The target was subunit C of the NADH-quinone oxidoreductase from a Marinimicrobia bacterium, possibly a single domain of it. In bacteria, this enzyme passes electrons from NADH to quinone in the respiratory chain.

Target sequence: MTSKEIKKTLDRQFPGSVIENVDFAERQVELKPDQWLEIATFLKNDPGLSFDQLECVTGIDTGEDGPLQSRYNLHSMEHRHKIEVVISLDRSNPKVASIEQVWRVGDWFERETYDMFGIIYEGHRDLRRILCPEDWEGWPLRKDYETQETYHGIVVSKIKEEEWE

Every structure and outcome below was computed; none of the effects has been checked by experiment. The binder was a small helical protein of 89 residues.

Starting binder sequence: GREEVLEELEELAEEFVEADDAEERAALIREMRRIAIQNGISMDEAIEVMRSVLRKAFKFDKATFIKNSKILRSFIKLFLRADDDDDDN

Predicted structure:
């Protein structure tokens, strides 16, 4: 399927879910967050779509007053088609359903995106930091992030892994 | 033993972090997967090895966060894609 055909299919199956945006690349679709788990399940299981591969989950910060985005690069080995799903989230309350139960690799990608951007993947089996210490303050890849000078009273540039209990 | 296997995976993970060549990274992934399968090392355990390696060299600045994020995502993509087929077993 082409991206236009995929968008039409999603619009028919989930009326009102596709956000119409003329600025997106041909292989992108923007979706509202409220039906994401159901849509992801359909994307994987529908015989005409068969998106069996989640290639990546990527966090995006669109700017100070803009949304955060959770982006999903999907690939069907059978149909040899790809799409990037874009979901914009309220910066002050960035929540979306986890899709780890649809693509198991999503478990680890969602933890990385949570750790770096603070996007909450609801229903994730173990949503916790993976690169930062568990009590680290802030979301390092947000555009307004400033690195703290100390952590547990130690200058950050001198912290080693063993001090992360 | 199992500790010796995990140390071997750690060394390969360190090489993966330092590799700049896609061909070298692909070769490292193949070797790490071979070792993990032969020794019953789970997908979760292999990710923990990579996580441990990244946290050892971790500097808490934005450039390092970006670098380590890219490395971890690349590792997940390459290492776990084939393991998705093994999840059903």
């Amino acid at each position: 399927m082409t991206s236009k055909e995929i968008k039409k299919t999603l619009d028919r199956q989930f009326p009102g879910s596709v956000i119409e945006n003329v600025d997106f690349a041909e292989r992108q679709v923007e979706l509202k967050p409220d039906q994401w788990l159901e849509i992801a399940t359909f994307l994987k299981n529908d015989p005409g779509l068969s998106f069996d591969q989640l290639e990546c989950v990527t966090g995006i910060d669109t700017g100070e007053d803009g949304p955060l985005q959770s982006r999903y690069n999907l690939h069907s080995m059978e149909h040899r088609h790809k799409i990037e799903v874009v979901i914009s989230l309220d910066r002050s309350n960035p929540k979306v359903a986890s899709i780890e139960q649809v693509w198991r690799v999503g478990d680890w990608f969602e933890r990385e995106t949570y750790d770096m951007f603070g996007i909450i993947y609801e229903g994730h089996r173990d949503l916790r930091r993976i690169l930062c210490p568990e009590d680290w303050e802030g979301w390092p890849l947000r555009k307004d992030y400033e690195t703290q000078e100390t952590y547990h009273g130690i200058v950050v540039s001198k912290i080693k892994e063993e001090e992360w209990e | 033993g199992r500790e010796e296997v995990l140390e071997e995976l750690e060394e390969l993970a360190e090489e993966f972090v330092e590799a700049d060549d896609a061909e070298e990274r692909a070769a490292l992934i193949r070797e790490m997967r071979r070792i993990a399968i032969q020794n019953g090392i789970s997908m979760d355990e292999a990710i923990e090895v990579m996580r441990s390696v990244l946290r050892k060299a971790f500097k808490f600045d934005k450039a390092t966060f970006i670098k380590n994020s890219k490395i971890l995502r690349s590792f997940i993509k390459l290492f776990l894609r084939a393991d998705d087929d093994d999840d059903d077993n």

The site combined a target helix (Arg104, Val105, Trp108, Phe109, Glu112, Met116), a strand edge (Glu55 to Thr58) and loops that supplied Ile130, Leu131, Pro133, Trp136, Leu141, Val156 and Trp164. It was largely hydrophobic and aromatic, with charges at its rim. The binder met it with helices 3 and 4. Each variant was built on the running best, and its swaps were carried forward only if it was predicted to bind better.

The first variant paired Ile47 to Val on helix 3 with Ile76 to Thr on helix 4. Ile47 had rested on the target's Trp108, and Ile76 on Trp108 and Phe109. With both swaps introduced, binding was predicted to weaken greatly. Val47 kept its contact, but Thr76 kept only Phe109. A smaller, more polar side chain probably suited that aromatic patch poorly, though the pair was not separated.

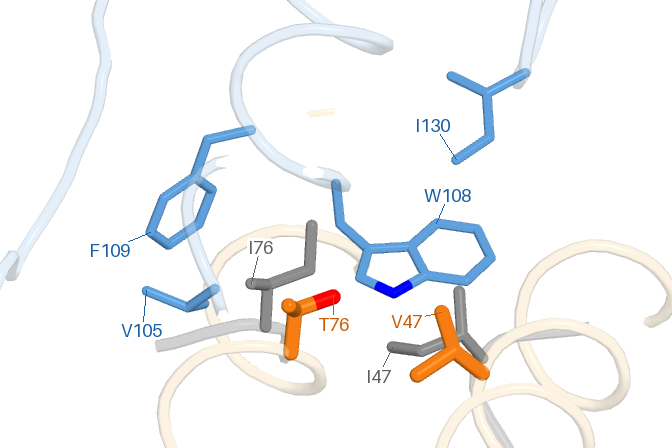
Ile47 to Val and Ile76 to Thr near the target's Trp108, Phe109 and Ile130, with the old side chains gray, the new ones orange and the target's residues blue. Each close-up shows one of several predicted models, with close polar atoms joined by dashes; the discussion ignores those that don't recur across predictions.

Next came Lys77 to Pro, near the end of helix 4, with Asp84 to Pro in the loop beyond. Lys77 had lain against the target's Glu55, while Asp84 had made no lasting contact. Applied to the running best, the pair was predicted to disfavor binding strongly. Pro77 touched Phe109 instead of Glu55, and Leu72 lost its contacts with Glu112 and Leu131. Proline fits poorly inside a helix, which may be why.

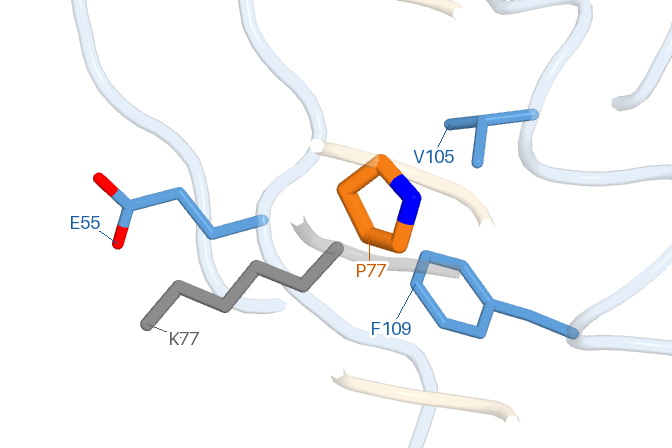
Lys77 to Pro beside the target's Glu55, Val105 and Phe109.

Another variant joined Phe58 to Leu on helix 3 with Ile76 to Val. Phe58 had sat against the target's Trp164, and Ile76 was again the residue over Trp108 and Phe109. Predicted binding was examined for this variant, and the result was a large loss relative to the running best. Val76 kept both aromatic contacts, whereas Leu58 left Trp164 for slight touches on Leu131 and Pro133. The missing ring at 58 is the likelier cause, but this is an inference from a paired change.

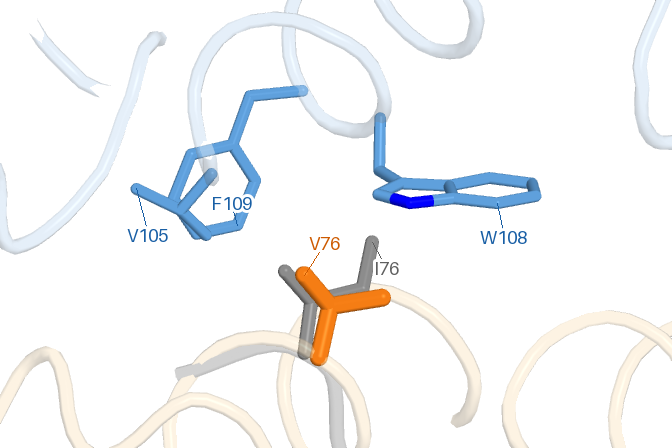
Ile76 to Val facing the target's Val105, Trp108 and Phe109.

Ser52 to Pro and Phe60 to Trp, both on helix 3, were then combined. Ser52 had made no lasting contact, while Phe60 had filled a pocket lined by Pro133, Trp136, Val156, Ile159 and Trp164. The modelled complex bound less tightly than the running best. Trp60 held Trp136, Val156 and Trp164 and gained a hydrogen bond from its own backbone to Thr147, but it lost Pro133 and Ile159. The bulkier ring may have fitted less well, and a proline within the helix may also have cost something.

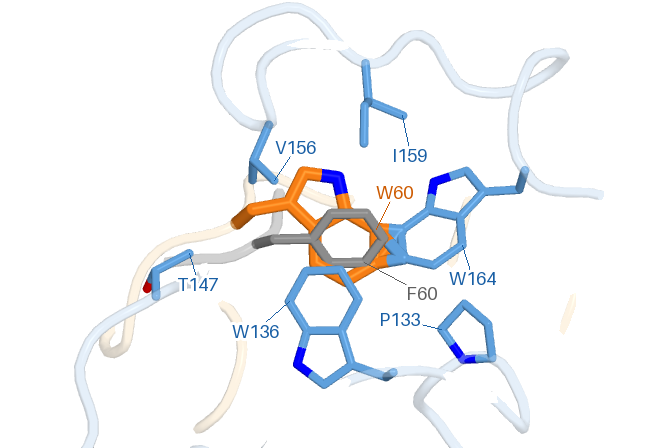
Phe60 to Trp among the target's Pro133, Trp136, Thr147, Val156, Ile159 and Trp164.

The same pocket was probed with Phe60 to Gln, alongside Arg51 to Tyr. Arg51 had touched Ile130 and hydrogen-bonded to its backbone, despite lying near the like-charged Arg111 and Arg128. With these swaps in the binder, binding was predicted to weaken greatly. The modelled pose shifted. Tyr51 reached Trp108 and Ile130, while Gln60 touched Trp136, Thr147 and Val156 and hydrogen-bonded to the backbone of Gln148. A polar side chain probably replaced the phenyl ring poorly in so hydrophobic a pocket.

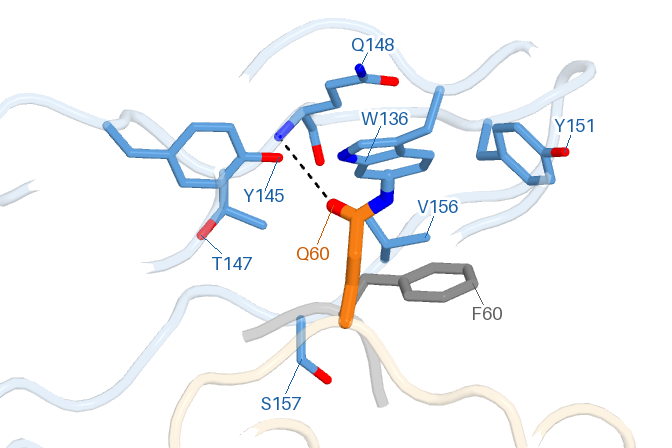
Phe60 to Gln near the target's Trp136, Thr147, Gln148 and Val156.

Lys56 to Ile on helix 3 was tried with Leu72 to Met on helix 4. Lys56 had lain along Glu161, and Leu72 had covered Glu112, Ile130 and Leu131. Applied to the running best, the pair was predicted to be about neutral, so it was not carried forward. Ile56 made no lasting contact, while Met72 kept Ile130 and Leu131. Met and Leu are both hydrophobic and similar in size, which may explain the tolerance at 72.

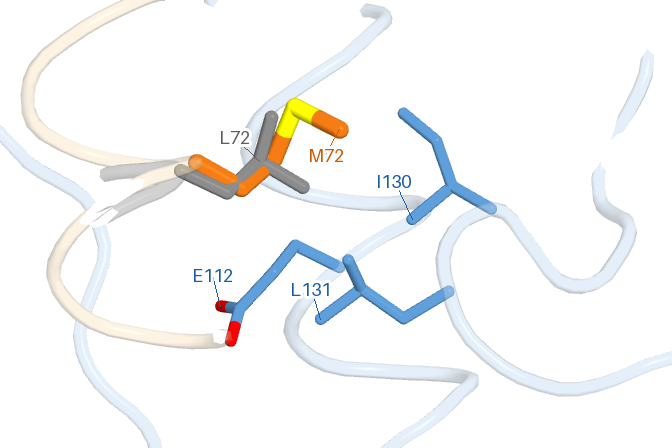
Leu72 to Met against the target's Glu112, Ile130 and Leu131.

Ser52 to Glu was paired with Arg73 to Glu on helix 4. Ser52 was still without a contact, whereas Arg73 had hydrogen-bonded to Thr58 and lain against Thr58, Phe109 and Glu112. Predicted binding for this variant showed a large loss relative to the running best. Glu73 now sat close to the target's Glu112, and Glu52 touched nothing lasting. Repulsion between two negative charges is the simplest explanation.

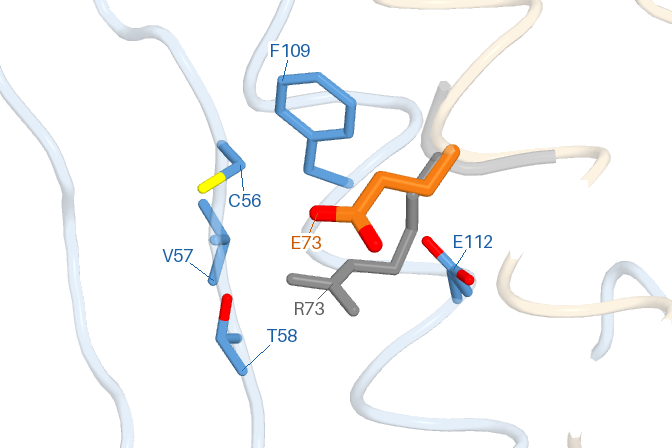
Arg73 to Glu near the target's Thr58, Phe109 and Glu112.

Arg55 to Tyr on helix 3 came with Lys62 to Ile in the loop between the helices. Arg55 had rested on Leu131 and Trp164, and Lys62 had hydrogen-bonded to the backbone of Arg142. The modelled complex bound far less tightly than the running best. Tyr55 gained ground, touching Leu131, Cys132 and Pro133 and hydrogen-bonding to the backbone of the first two, while Ile62 made only slight contacts. The contacts at 55 do not explain the loss; the missing Lys62 hydrogen bond may have contributed.

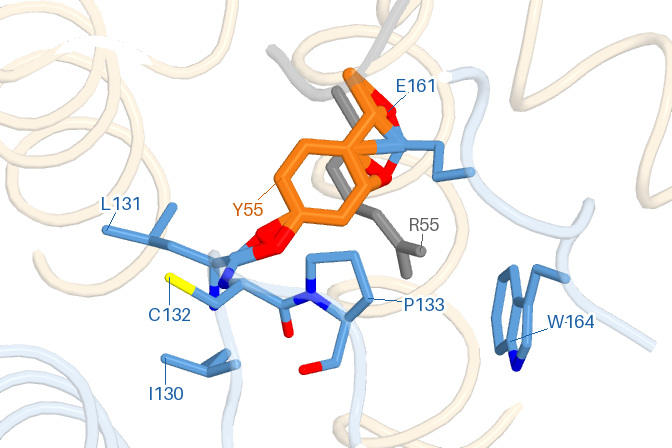
Arg55 to Tyr near the target's Leu131, Cys132, Pro133 and Trp164.

Position 55 was revisited with Arg55 to Trp, together with Thr64 to Ser in the loop. Arg55 still lay against Leu131 and Trp164, and Thr64 touched nothing lasting. With both swaps introduced, binding was predicted to improve, and Trp55 and Ser64 were carried forward. Trp55 settled on Pro133, Ile47 added Ile130, and Met43 reached Trp108. A broad aromatic surface may suit this hydrophobic patch, though Tyr55 had failed in other company and the pair here was not separated.

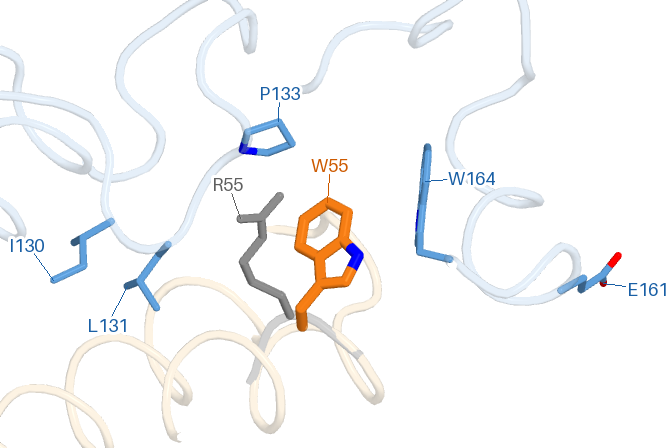
Arg55 to Trp near the target's Leu131, Pro133 and Trp164.

On this new background, Phe58 to Ile was combined with Asp61 to Gly in the loop after helix 3. Neither original residue made a lasting contact in the running best. Applied together, the swaps were predicted to disfavor binding strongly. The pose shifted: Trp55 gained Tyr151, Phe60 lost Trp136 and Val156, Ile58 grazed Val156, and Gly61 grazed Ser157 and Ile159. Losing the aromatic ring at 58 may have hurt, but the contacts do not settle it.

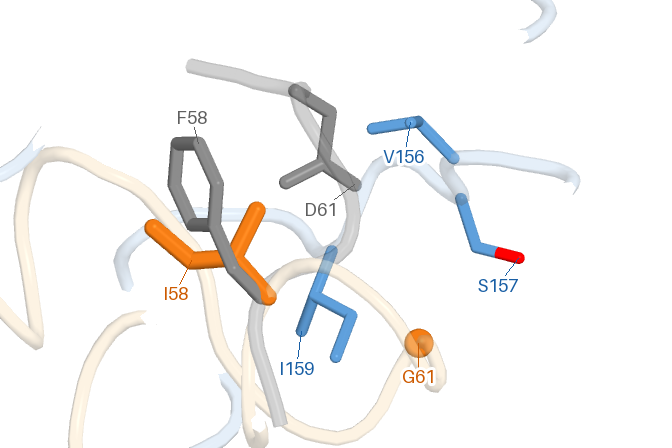
Phe58 to Ile and Asp61 to Gly near the target's Val156, Ser157 and Ile159, with the old binder laid onto the new pose.

Ile47 to Lys and Lys59 to Ala, both on helix 3, followed. Ile47 now covered Trp108 and Ile130, while Lys59 had no lasting contact. Predicted binding was again examined, and the result was a large loss relative to the running best. Lys47 kept Trp108 but lost Ile130, Asp44 lost its hydrogen bond to Trp108 and its salt bridge with Arg125, and Ala59 touched Lys160. A charged side chain was probably a poor replacement on this hydrophobic surface.

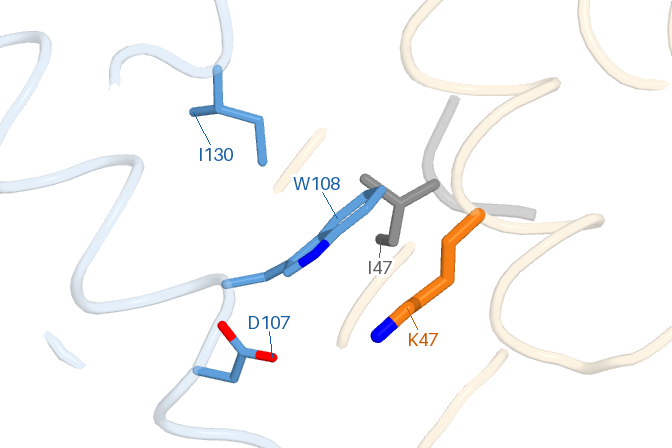
Ile47 to Lys near the target's Asp107, Trp108 and Ile130.

Lys59 to Arg was then joined to Arg73 to Ala. Lys59 had no lasting contact, and Arg73 still held Thr58, Phe109 and Glu112. The modelled complex bound less tightly than the running best. Arg59 made slight contacts with Ser157 and Ile159, but Ala73 only grazed Phe109 and Glu112 and lost the hydrogen bond to Thr58. Removing the long, positively charged side chain beside Glu112 is the likely reason.

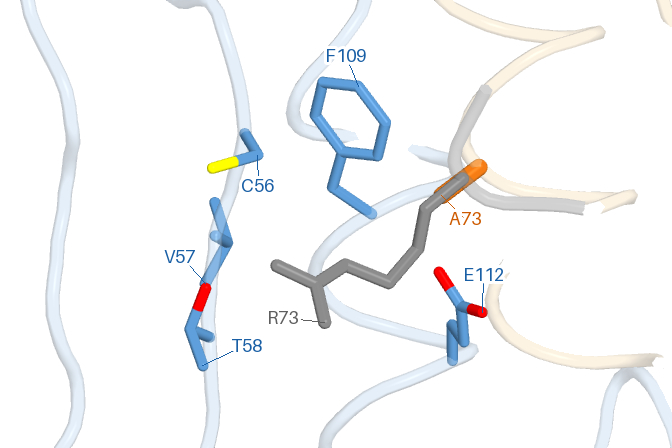
Arg73 to Ala near the target's Thr58, Phe109 and Glu112.

On helix 4, Phe65 to Tyr was paired with Ile76 to Asn. Phe65 had occupied a pocket formed by Met116, Cys132, Trp136 and Pro140, and Ile76 still covered Trp108 and Phe109. With these swaps, binding was predicted to weaken greatly. The model could not place the new side chains reliably, so their contacts cannot be read. Both swaps put polar groups where hydrophobic ones had been, a plausible but unproven cause.

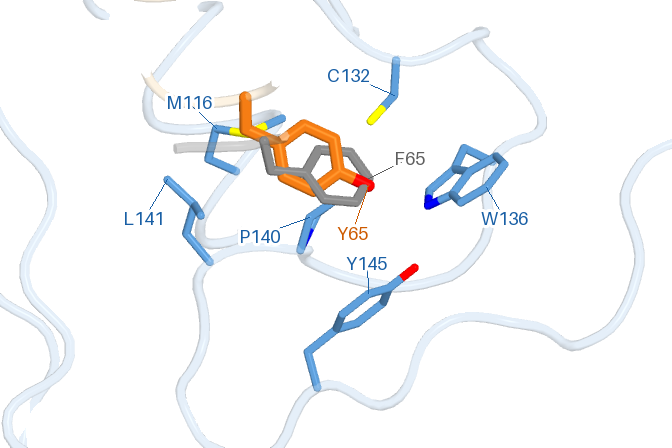
Phe65 to Tyr near the target's Met116, Cys132, Trp136 and Pro140.

Lys56 to Arg accompanied Lys62 to Asp. Lys56 had no lasting contact in the running best, while Lys62 touched Leu141 and hydrogen-bonded to the backbone of Arg142. Applied to the running best, the pair was predicted to disfavor binding strongly. The pose shifted, and neither new residue made a lasting contact. The shorter Asp62 probably could not replace what Lys62 had provided.

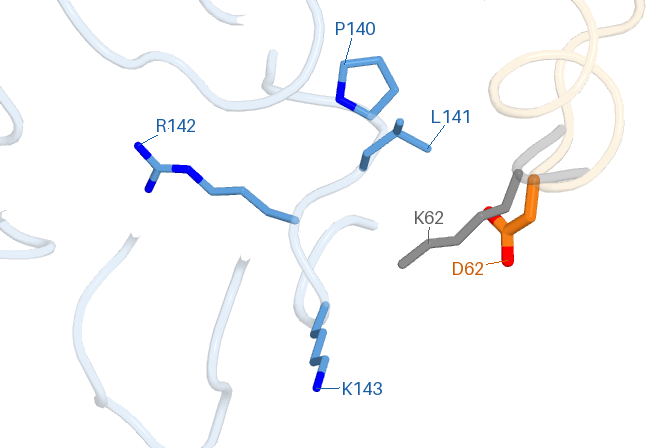
Lys62 to Asp near the target's Leu141 and Arg142.

Asp61 to Gly returned, this time with Arg73 to Lys. Asp61 had no lasting contact, and Arg73 held Thr58, Phe109 and Glu112. The modelled complex bound more tightly than the running best, so Gly61 and Lys73 were carried forward. Lys73 formed a salt bridge with Glu112, hydrogen-bonded to the backbone of Val57 and touched Cys56 and Phe109. The pose shifted, bringing Trp55 onto Tyr151 and Phe58 onto Trp136. Keeping a positive charge opposite Glu112 probably helped, though Gly61's share is unknown.

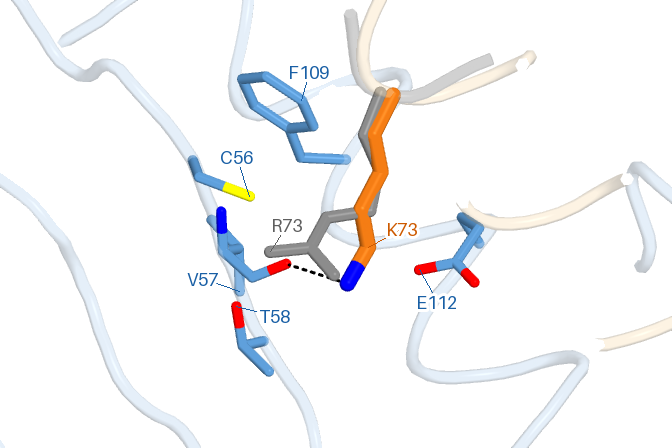
Arg73 to Lys near the target's Cys56, Val57, Phe109 and Glu112.

That last variant was the overall best, predicted to bind better than the start and differing from it by Arg55 to Trp, Asp61 to Gly, Thr64 to Ser and Arg73 to Lys.

Final binder sequence: GREEVLEELEELAEEFVEADDAEERAALIREMRRIAIQNGISMDEAIEVMRSVLWKAFKFGKASFIKNSKILKSFIKLFLRADDDDDDN

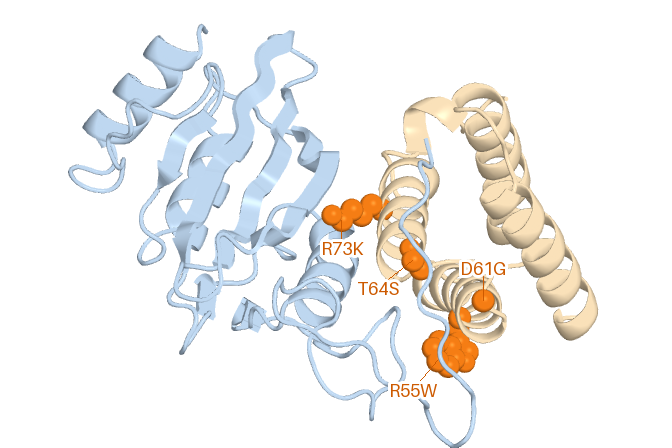
The whole final complex, with the target pale blue, the binder pale orange and the side chains that differ from the start shown as orange spheres.

The predictions favored a binder that covers this target's aromatic and hydrophobic surface and places charge only where the rim can answer it. Around Trp108, Phe109 and Ile130, positions 47 and 76 seemed to want Ile: every replacement tried there came in a losing pair, even the conservative Val. Position 72 accepted Leu or Met. Phe65 belonged in the pocket of Met116, Cys132, Trp136 and Pro140, and Phe58 was best left aromatic. Phe60 was worth keeping in the original pose, but the final pose gave up its contacts with Trp136 and Val156.

At 55, Trp was favored beside Pro133 and Tyr151, while the result for Tyr remains confounded by its partner. At 73, a long, positively charged side chain suited Glu112; Glu and Ala both appeared in losing variants. Asp44 and Glu48 answered Arg125 and Arg128 in the final model. The things to avoid were polar or charged residues in the hydrophobic core, negative charge beside Glu112 and, more tentatively, proline in the binding helices and the loss of Lys62. Since nearly all these lessons come from paired swaps, testing them singly would be the natural next step.